The target is a plasmid stabilisation system protein from Pasteurellaceae. Its binding site combines a helical surface with a strand near the N-terminus.

Target sequence: MPKSWELSLTARSNVIEILQSVEDYTGHWLSAVSLWEQLQNKLDLIAFMPTIGRRREDGTLETFCRNYRIVYEIHLEKVYIITIIHSRRLYPRPS

Starting minibinder, 92 residues: MPRPLTEEERRGFRSLVARMGAAAGTPEDMRAVREIAYRLLDRVFGEGGADPETLRRRLEEVRRSARTEAERIAARIVARFAERLIEEEEAQ

Co-folded model of the target and the binder:
């Protein structure tokens, strides 16, 4: 059975903030829609072939879409998306 | 603003659905939010648009009627869209 993906609460906030920032910066709603379509296509690929990501030291997996790092875990029925952040931001973030 | 939505406004609504629909968290729930949001858009704006008083009344009805998380997210999308249109008209 093909896996699906699910965004953590953090990842949902990440996506909303990213798309809002892109629309604000470019002045173009289409740029934000296009980015979200690309992210969703990548998330679909991750769900279909979860091993495309590189394993991190903490045991989670990561891959990239454009300049965004996607950190995820493989669960029994789904791929759980932990965070989506710009690749130049520190992860895990300092406290 | 008793007029039909422009193509640009419809594209703006699509952007809000995409962006705010991420709160649903899964592809299936996001699809449900999108479907509900377009039905609510039609209910709130009708065939030819609506004046601000009619819009406010319909938005309140939509908000009051929302029972599921998907319905609440969709209602929020339509409300935010209407607020943006009113603000843009008044900024001229």
């Amino acid at each position: 059975m093909p896996k699906s993906w699910e965004l953590s609460l953090t990842a949902r906030s990440n996506v909303i903030e990213i798309l809002q920032s892109v629309e604000d910066y470019t002045g173009h709603w289409l740029s934000a829609v296009s980015l979200w379509e690309q992210l969703q296509n990548k998330l679909d690929l991750i769900a279909f072939m979860p091993t495309i990501g590189r394993r991190r030291e903490d045991g989670t997996l990561e891959t990239f879409c454009r300049n965004y790092r996607i950190v995820y875990e493989i669960h029994l029925e789904k791929v759980y998306i932990i965070t989506i952040i710009h690749s130049r931001r520190l992860y895990p973030r300092p406290s | 603003m008793p007029r039909p939505l422009t193509e640009e406004e419809r594209r703006g609504f699509r952007s809000l659905v995409a962006r705010m629909g991420a709160a649903a968290g899964t592809p299936e729930d996001m699809r449900a939010v999108r479907e509900i949001a377009y039905r609510l858009l039609d209910r709130v704006f009708g065939e030819g648009g609506a004046d601000p008083e009619t819009l406010r009344r319909r938005l309140e009805e939509v908000r009051r009627s929302a029972r599921t998380e998907a319905e609440r997210i969709a209602a929020r999308i339509v409300a935010r869209f209407a607020e943006r249109l009113i603000e843009e008209e008044e900024a001229q």

On the target, the strand presents Trp5, Glu6 and Leu7, and a loop presents Trp29. Its helices mix nonpolar residues (Val15, Ile16, Leu19, Ala32, Val33, Trp36) with polar ones such as Arg12, Gln20, Glu23 and Glu37. The binder meets this site mainly through helix 1, the following loop and the start of helix 2.

All structures and outcomes here are computed, and none has been checked by experiment. Each step substitutes binder residues in the baseline, the best design so far, and is judged against it.

## Step 1: A23L

In helix 1, binder Ala23 hydrogen-bonds through its backbone to target Arg12. Would A23L likely compromise the binder's hold on the target?

Prediction: Unlikely; the hold would probably tighten. Leu23 keeps the hydrogen bond and reaches target Ile16, presumably covering nonpolar surface that alanine leaves open. A23L enters the baseline.

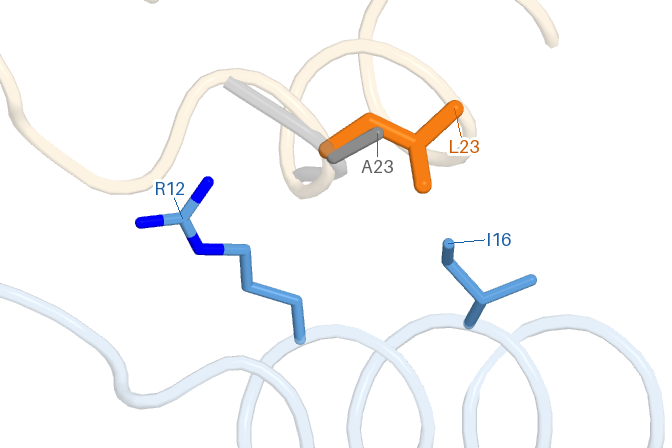
A23L beside target Arg12 and Ile16, with the old side chain gray, the new one orange and target residues blue. Only one of the repeated predictions is pictured each time, with dashes for its possible hydrogen bonds; the text follows the consensus of the predictions, so the two can differ.

## Step 2: P27I

Binder Pro27, at the start of helix 2, rests against target Trp5. Would P27I be considered an affinity-maturing change?

Prediction: No, it sharply erodes predicted affinity. No reliable binding arrangement emerges. Proline's rigid ring may both fit the tryptophan and shape the start of the helix, so Pro27 stays.

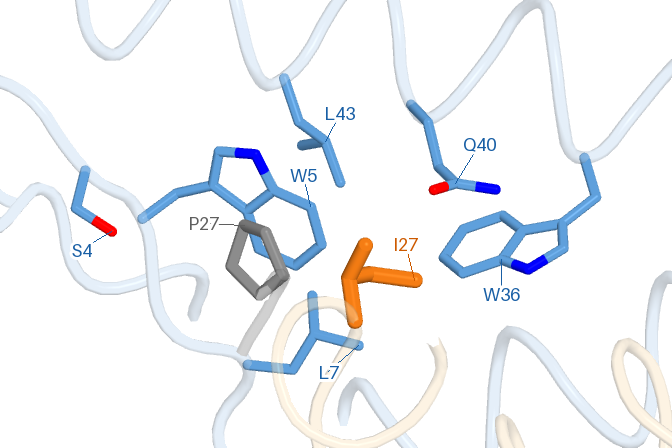
P27I laid onto the earlier pose, with target Trp5, Leu7, Trp36 and Gln40.

## Step 3: M30V

Binder Met30, in helix 2, touches target Trp5 and Trp36. Should I prioritize M30V when choosing which binders to make?

Prediction: Yes, prioritize it; modelled binding rises. Val30 keeps only the Trp36 contact. Binder Ala18 trades its backbone hydrogen bond to target Trp36 for packing against target Val33 and Trp36, and binder Ser15 picks up a hydrogen bond to target Glu23, also seen in the starting design. The shorter side chain may let helix 1 settle better. M30V is carried forward.

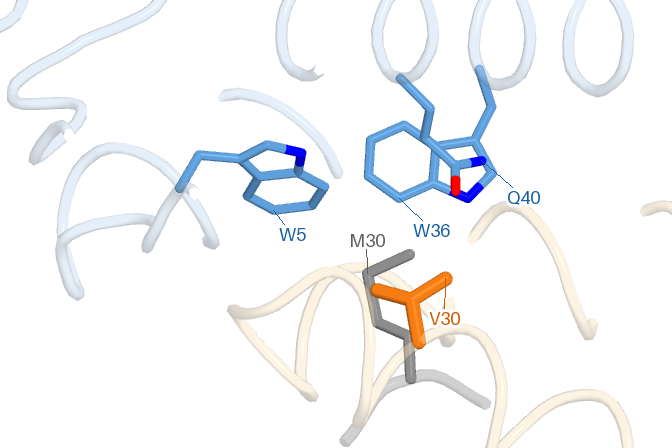
M30V with target Trp5, Trp36 and Gln40.

## Step 4: A22G

Binder Ala22, in helix 1, nestles against target Val15 and Trp36. Would A22G likely compromise the hold?

Prediction: Yes, and probably severely. Gly22 only grazes target Leu7, Arg12 and Trp36, and binder Ala18 loses its packing with Trp36, although binder Glu69 gains a salt bridge to Arg12. In this sequence, the lost packing seems to go without adequate compensation. The baseline is unchanged.

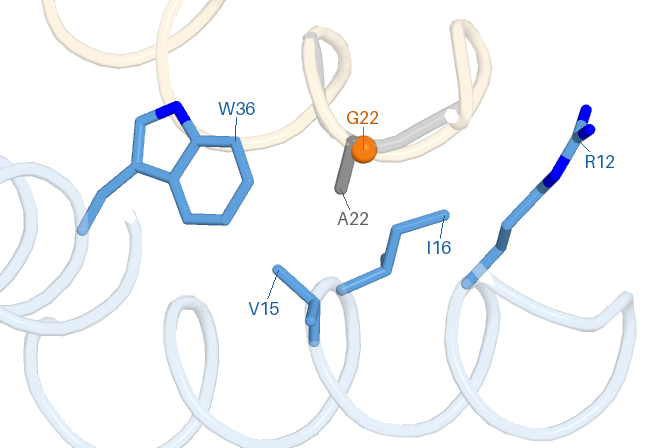
A22G with target Arg12, Val15, Ile16 and Trp36.

## Step 5: A18S

Binder Ala18, in helix 1, lies against target Val33 and Trp36. Would A18S count as affinity-maturing?

Prediction: No, it erodes computed affinity. Ser18 still touches Val33, but a backbone hydrogen bond replaces the packing with Trp36. A hydroxyl probably suits this nonpolar patch less well, and alanine remains.

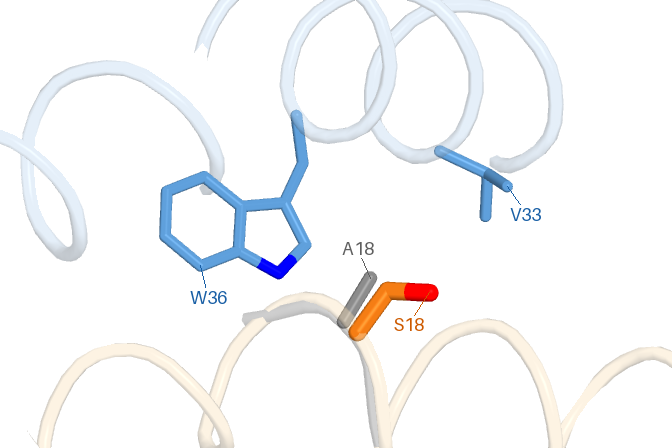
A18S with target Val33 and Trp36.

## Step 6: A18E

Binder Ala18 again starts out against target Val33 and Trp36. Should I prioritize A18E?

Prediction: No, deprioritize it; expected binding falls steeply. The binder cannot be placed with confidence. Glutamate plausibly brings too much bulk and charge to a snug nonpolar spot.

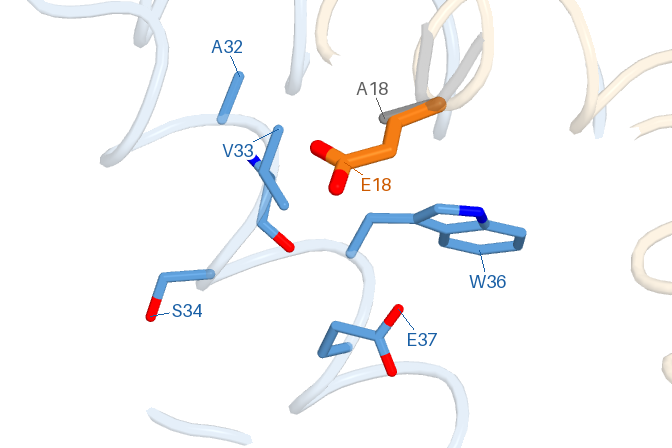
A18E laid onto the earlier pose, with target Ala32, Val33, Trp36 and Glu37.

## Step 7: R11H/A22G

In helix 1, binder Arg11 leans on target Trp29, and binder Ala22 on target Val15 and Trp36. Would R11H/A22G likely compromise the hold?

Prediction: Unlikely; the hold would probably tighten greatly. His11 both packs against Trp29 and hydrogen-bonds to it. Gly22 lightly brushes target Leu7, Arg12, Val15, Ile16 and Trp36, while binder Arg19 gains packing with target Glu23 and Ala32.

Only R11H separates this design from that of step 4, so histidine makes the difference when Gly22 is present, perhaps by anchoring helix 1 more firmly. R11H is never tried alone, leaving open whether glycine now helps or is merely tolerated. Both substitutions join the baseline.

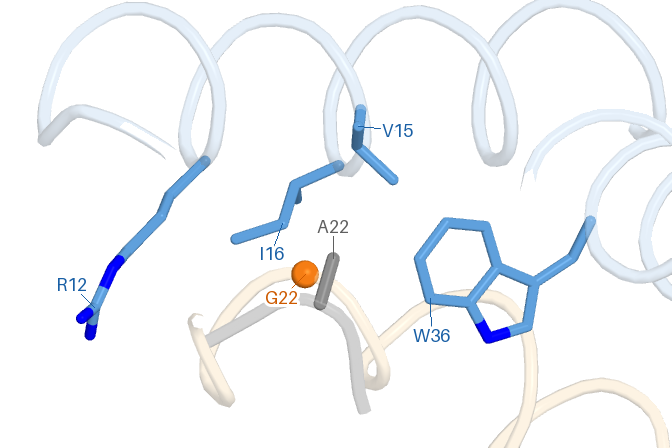
The A22G part of R11H/A22G, with target Arg12, Val15, Ile16 and Trp36.

## Step 8: S15Y/A24Y

Binder Ser15, in helix 1, hydrogen-bonds to target Glu23 and touches target Trp29. Binder Ala24, in the loop, skims target Leu7 and Arg12. Would S15Y/A24Y mature affinity?

Prediction: No, predicted affinity drops heavily. No dependable complex is obtained. Either tyrosine could crowd the interface, and their effects cannot be separated. Neither is kept.

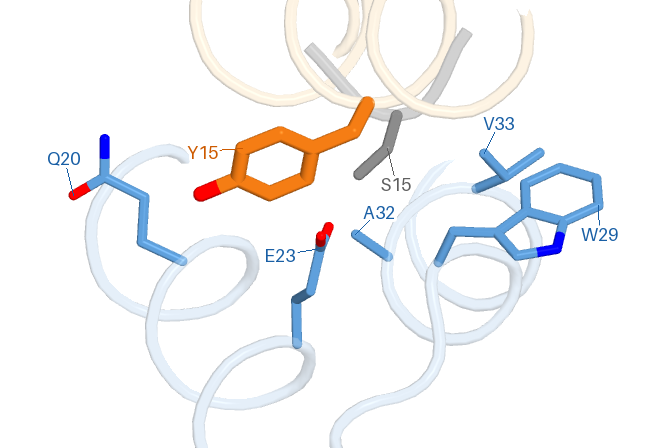
S15Y laid onto the earlier pose, with target Gln20, Glu23, Trp29, Ala32 and Val33.

## Step 9: G25S

Binder Gly25, in the loop, makes a backbone-to-backbone hydrogen bond with target Leu7. Does G25S deserve priority?

Prediction: No, deprioritize it; modelled binding falls a long way. The binder's position becomes uncertain. Pairing with the target strand may require backbone angles or a close approach that glycine allows best.

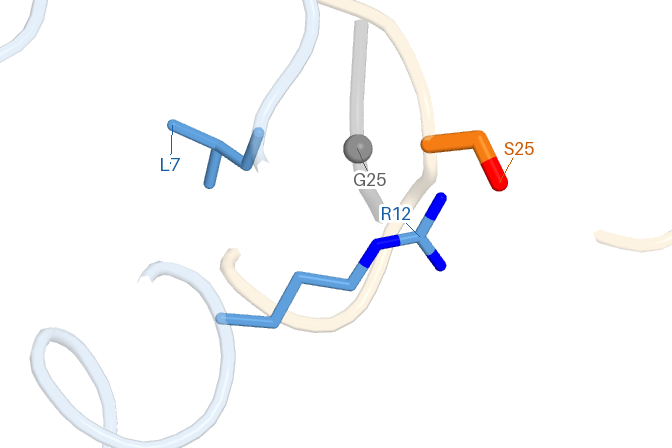
G25S laid onto the earlier pose, with target Leu7 and Arg12.

## Step 10: L23V

Binder Leu23 contacts target Ile16, and its backbone hydrogen-bonds to target Arg12. Would L23V likely compromise the hold?

Prediction: Yes, it would likely weaken it greatly. No trustworthy bound structure results. Shorter reach alone is an incomplete explanation, since alanine supports a complex in the starting design. Valine's branching next to the backbone may also disturb the helix end. Leucine stays.

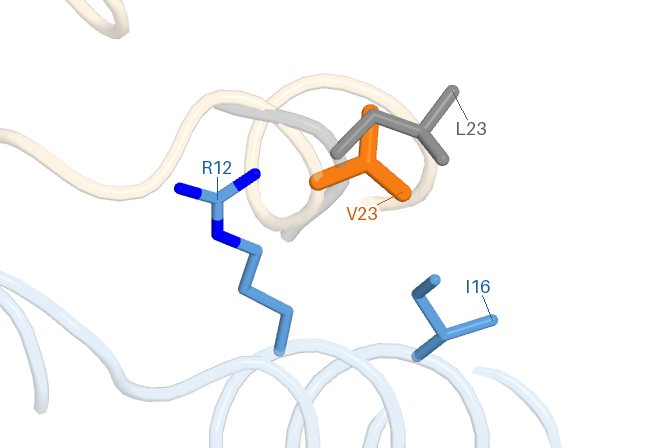
L23V with target Arg12 and Ile16.

## Step 11: R19E

Binder Arg19, in helix 1, stretches across target Leu19, Gln20, Glu23 and Ala32. Would R19E be an affinity-maturing change?

Prediction: No, it badly erodes expected affinity. The complex is too uncertain to give contacts. Glutamate probably sacrifices arginine's long packing surface while putting negative charge beside target Glu23.

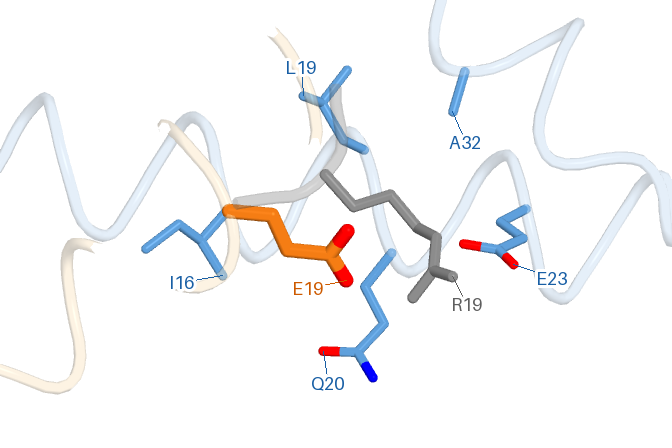
R19E with target Ile16, Leu19, Gln20, Glu23 and Ala32.

## Step 12: A18G/G25Y

Binder Ala18 sits against target Val33 and Trp36, while binder Gly25 pairs with the backbone of target Leu7. Should I prioritize A18G/G25Y?

Prediction: No, pass it over; computed binding falls sharply. No convincing placement is found. Losing the loop glycine could suffice, as step 9 suggests, but removing alanine's methyl group may contribute too.

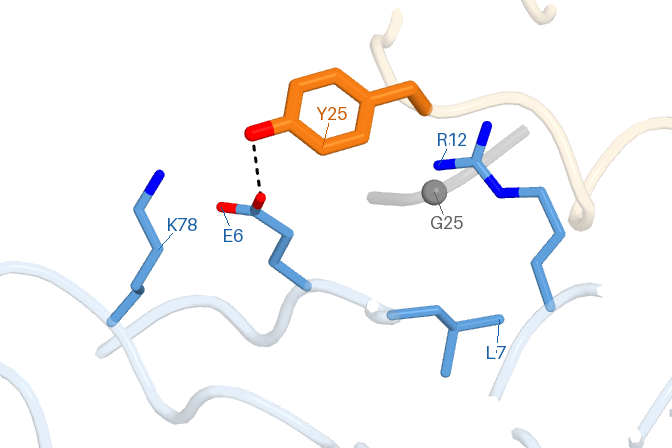
The G25Y part of A18G/G25Y, with target Glu6, Leu7, Arg12 and Lys78.

## Step 13: S15F

Binder Ser15 touches target Trp29 and hydrogen-bonds to target Glu23. Would S15F likely compromise the hold?

Prediction: Yes, probably by a wide margin. Phe15 contacts target Leu19, Gln20, Glu23, Trp29 and Ala32, but the hydrogen bond disappears, and binder Arg19 loses its packing with target Leu19 and Glu23. The ring appears to gain contacts at the arginine's expense. Serine is retained.

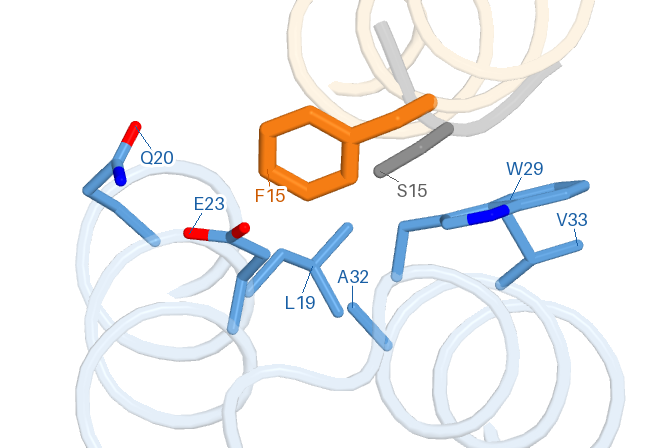
S15F with target Leu19, Gln20, Glu23, Trp29, Ala32 and Val33.

## Step 14: R19D/L23E

Binder Arg19 covers target Leu19, Gln20, Glu23 and Ala32, and binder Leu23 engages target Arg12 and Ile16. Would R19D/L23E mature affinity?

Prediction: No, it strongly erodes modelled affinity. The binder docks differently, with Asp19 touching target Lys42 and Leu45 and forming a salt bridge to that lysine. Binder Glu23 finds no consistent partner. Two acids likely fit the original, partly nonpolar surface poorly, though the share of each is unknown. The baseline stands.

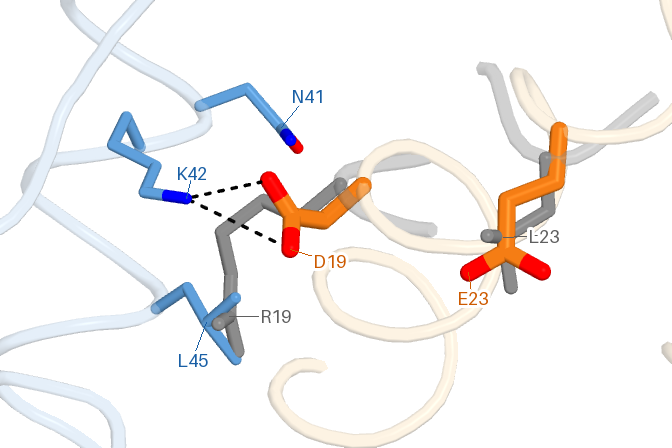
R19D/L23E with the old binder laid onto the new pose, near target Asn41, Lys42 and Leu45.

## Step 15: A24Q

Binder Ala24 makes only glancing contact with target Leu7 and Arg12. Should A24Q be high among the binders I make?

Prediction: No, deprioritize it; predicted binding plunges. No reliable docking emerges, and alanine's faint contacts do not explain so large a loss. The loop may need a small residue here.

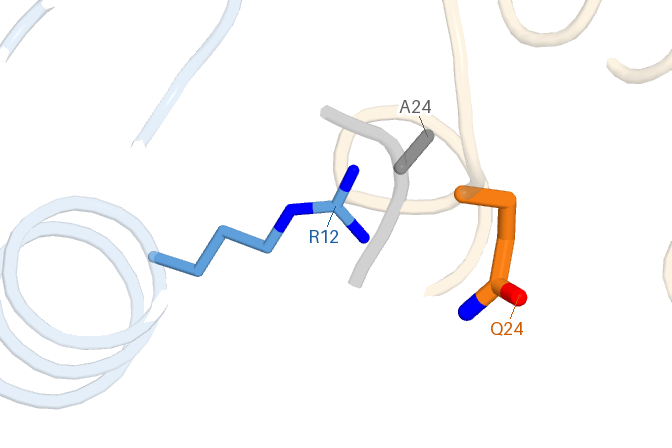
A24Q with target Arg12.

## Step 16: A24H

Binder Ala24 still just brushes target Leu7 and Arg12. Would A24H likely compromise the hold?

Prediction: Yes, the expected hold is far weaker. The bound arrangement is again uncertain. Similar results for an amide and a ring suggest a limit set by size or loop shape, and alanine stays.

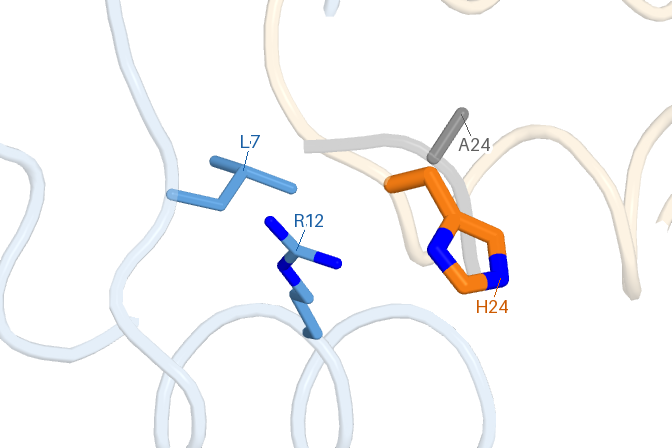
A24H laid onto the earlier pose, with target Leu7 and Arg12.

## Step 17: G22Q/A24E

Binder Gly22 and Ala24 both graze target Leu7 and Arg12, and Gly22 also skims target Val15, Ile16 and Trp36. Would G22Q/A24E be considered affinity-maturing?

Prediction: No, computed affinity declines steeply. The binder has no well-supported position. Glutamine may not fit beneath helix 1, and glutamate may upset the loop, but neither is tested alone. Neither is adopted.

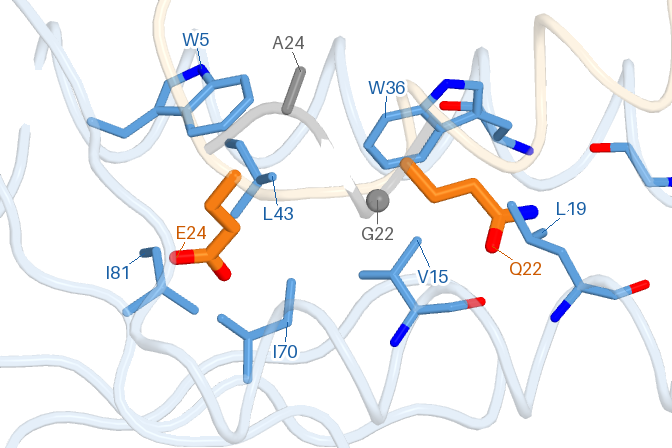
G22Q/A24E laid onto the earlier pose, with target residues including Trp5, Val15, Leu19 and Trp36.

## The resulting design

The best design comes from step 7 and carries R11H/A22G/A23L/M30V. It is predicted to bind far better than the start, with a confidently modelled interface.

Final sequence: MPRPLTEEERHGFRSLVARMGGLAGTPEDVRAVREIAYRLLDRVFGEGGADPETLRRRLEEVRRSARTEAERIAARIVARFAERLIEEEEAQ

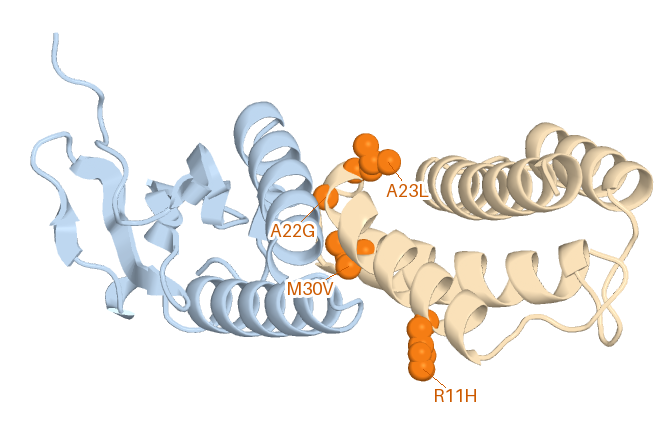
The whole final complex, with the target pale blue, the binder pale orange and side chains that differ from the start as orange spheres.

## What this target wants

The predictions favor a helix that engages the target at both ends of its contact face. At one end, binder His11 packs and hydrogen-bonds with target Trp29, and binder Arg14, never varied, touches target Trp29 and Val33 and forms a salt bridge with target Glu37. At the other, nonpolar binder Leu23 reaches target Ile16. Between them, the binder does best with small, polar Ser15 and long, positive Arg19 near target Glu23, and with compact Ala18 against target Val33 and Trp36. Binder Gly22 is supported only in company with His11.

Beyond that helix, the predictions favor a small alanine at binder position 24, glycine at 25 pairing with target Leu7, proline at 27 against target Trp5, and valine at 30 against target Trp36. They argue against larger residues at binder positions 15, 18, 24 and 25, acids at 18 and 19, valine at 23 and isoleucine at 27.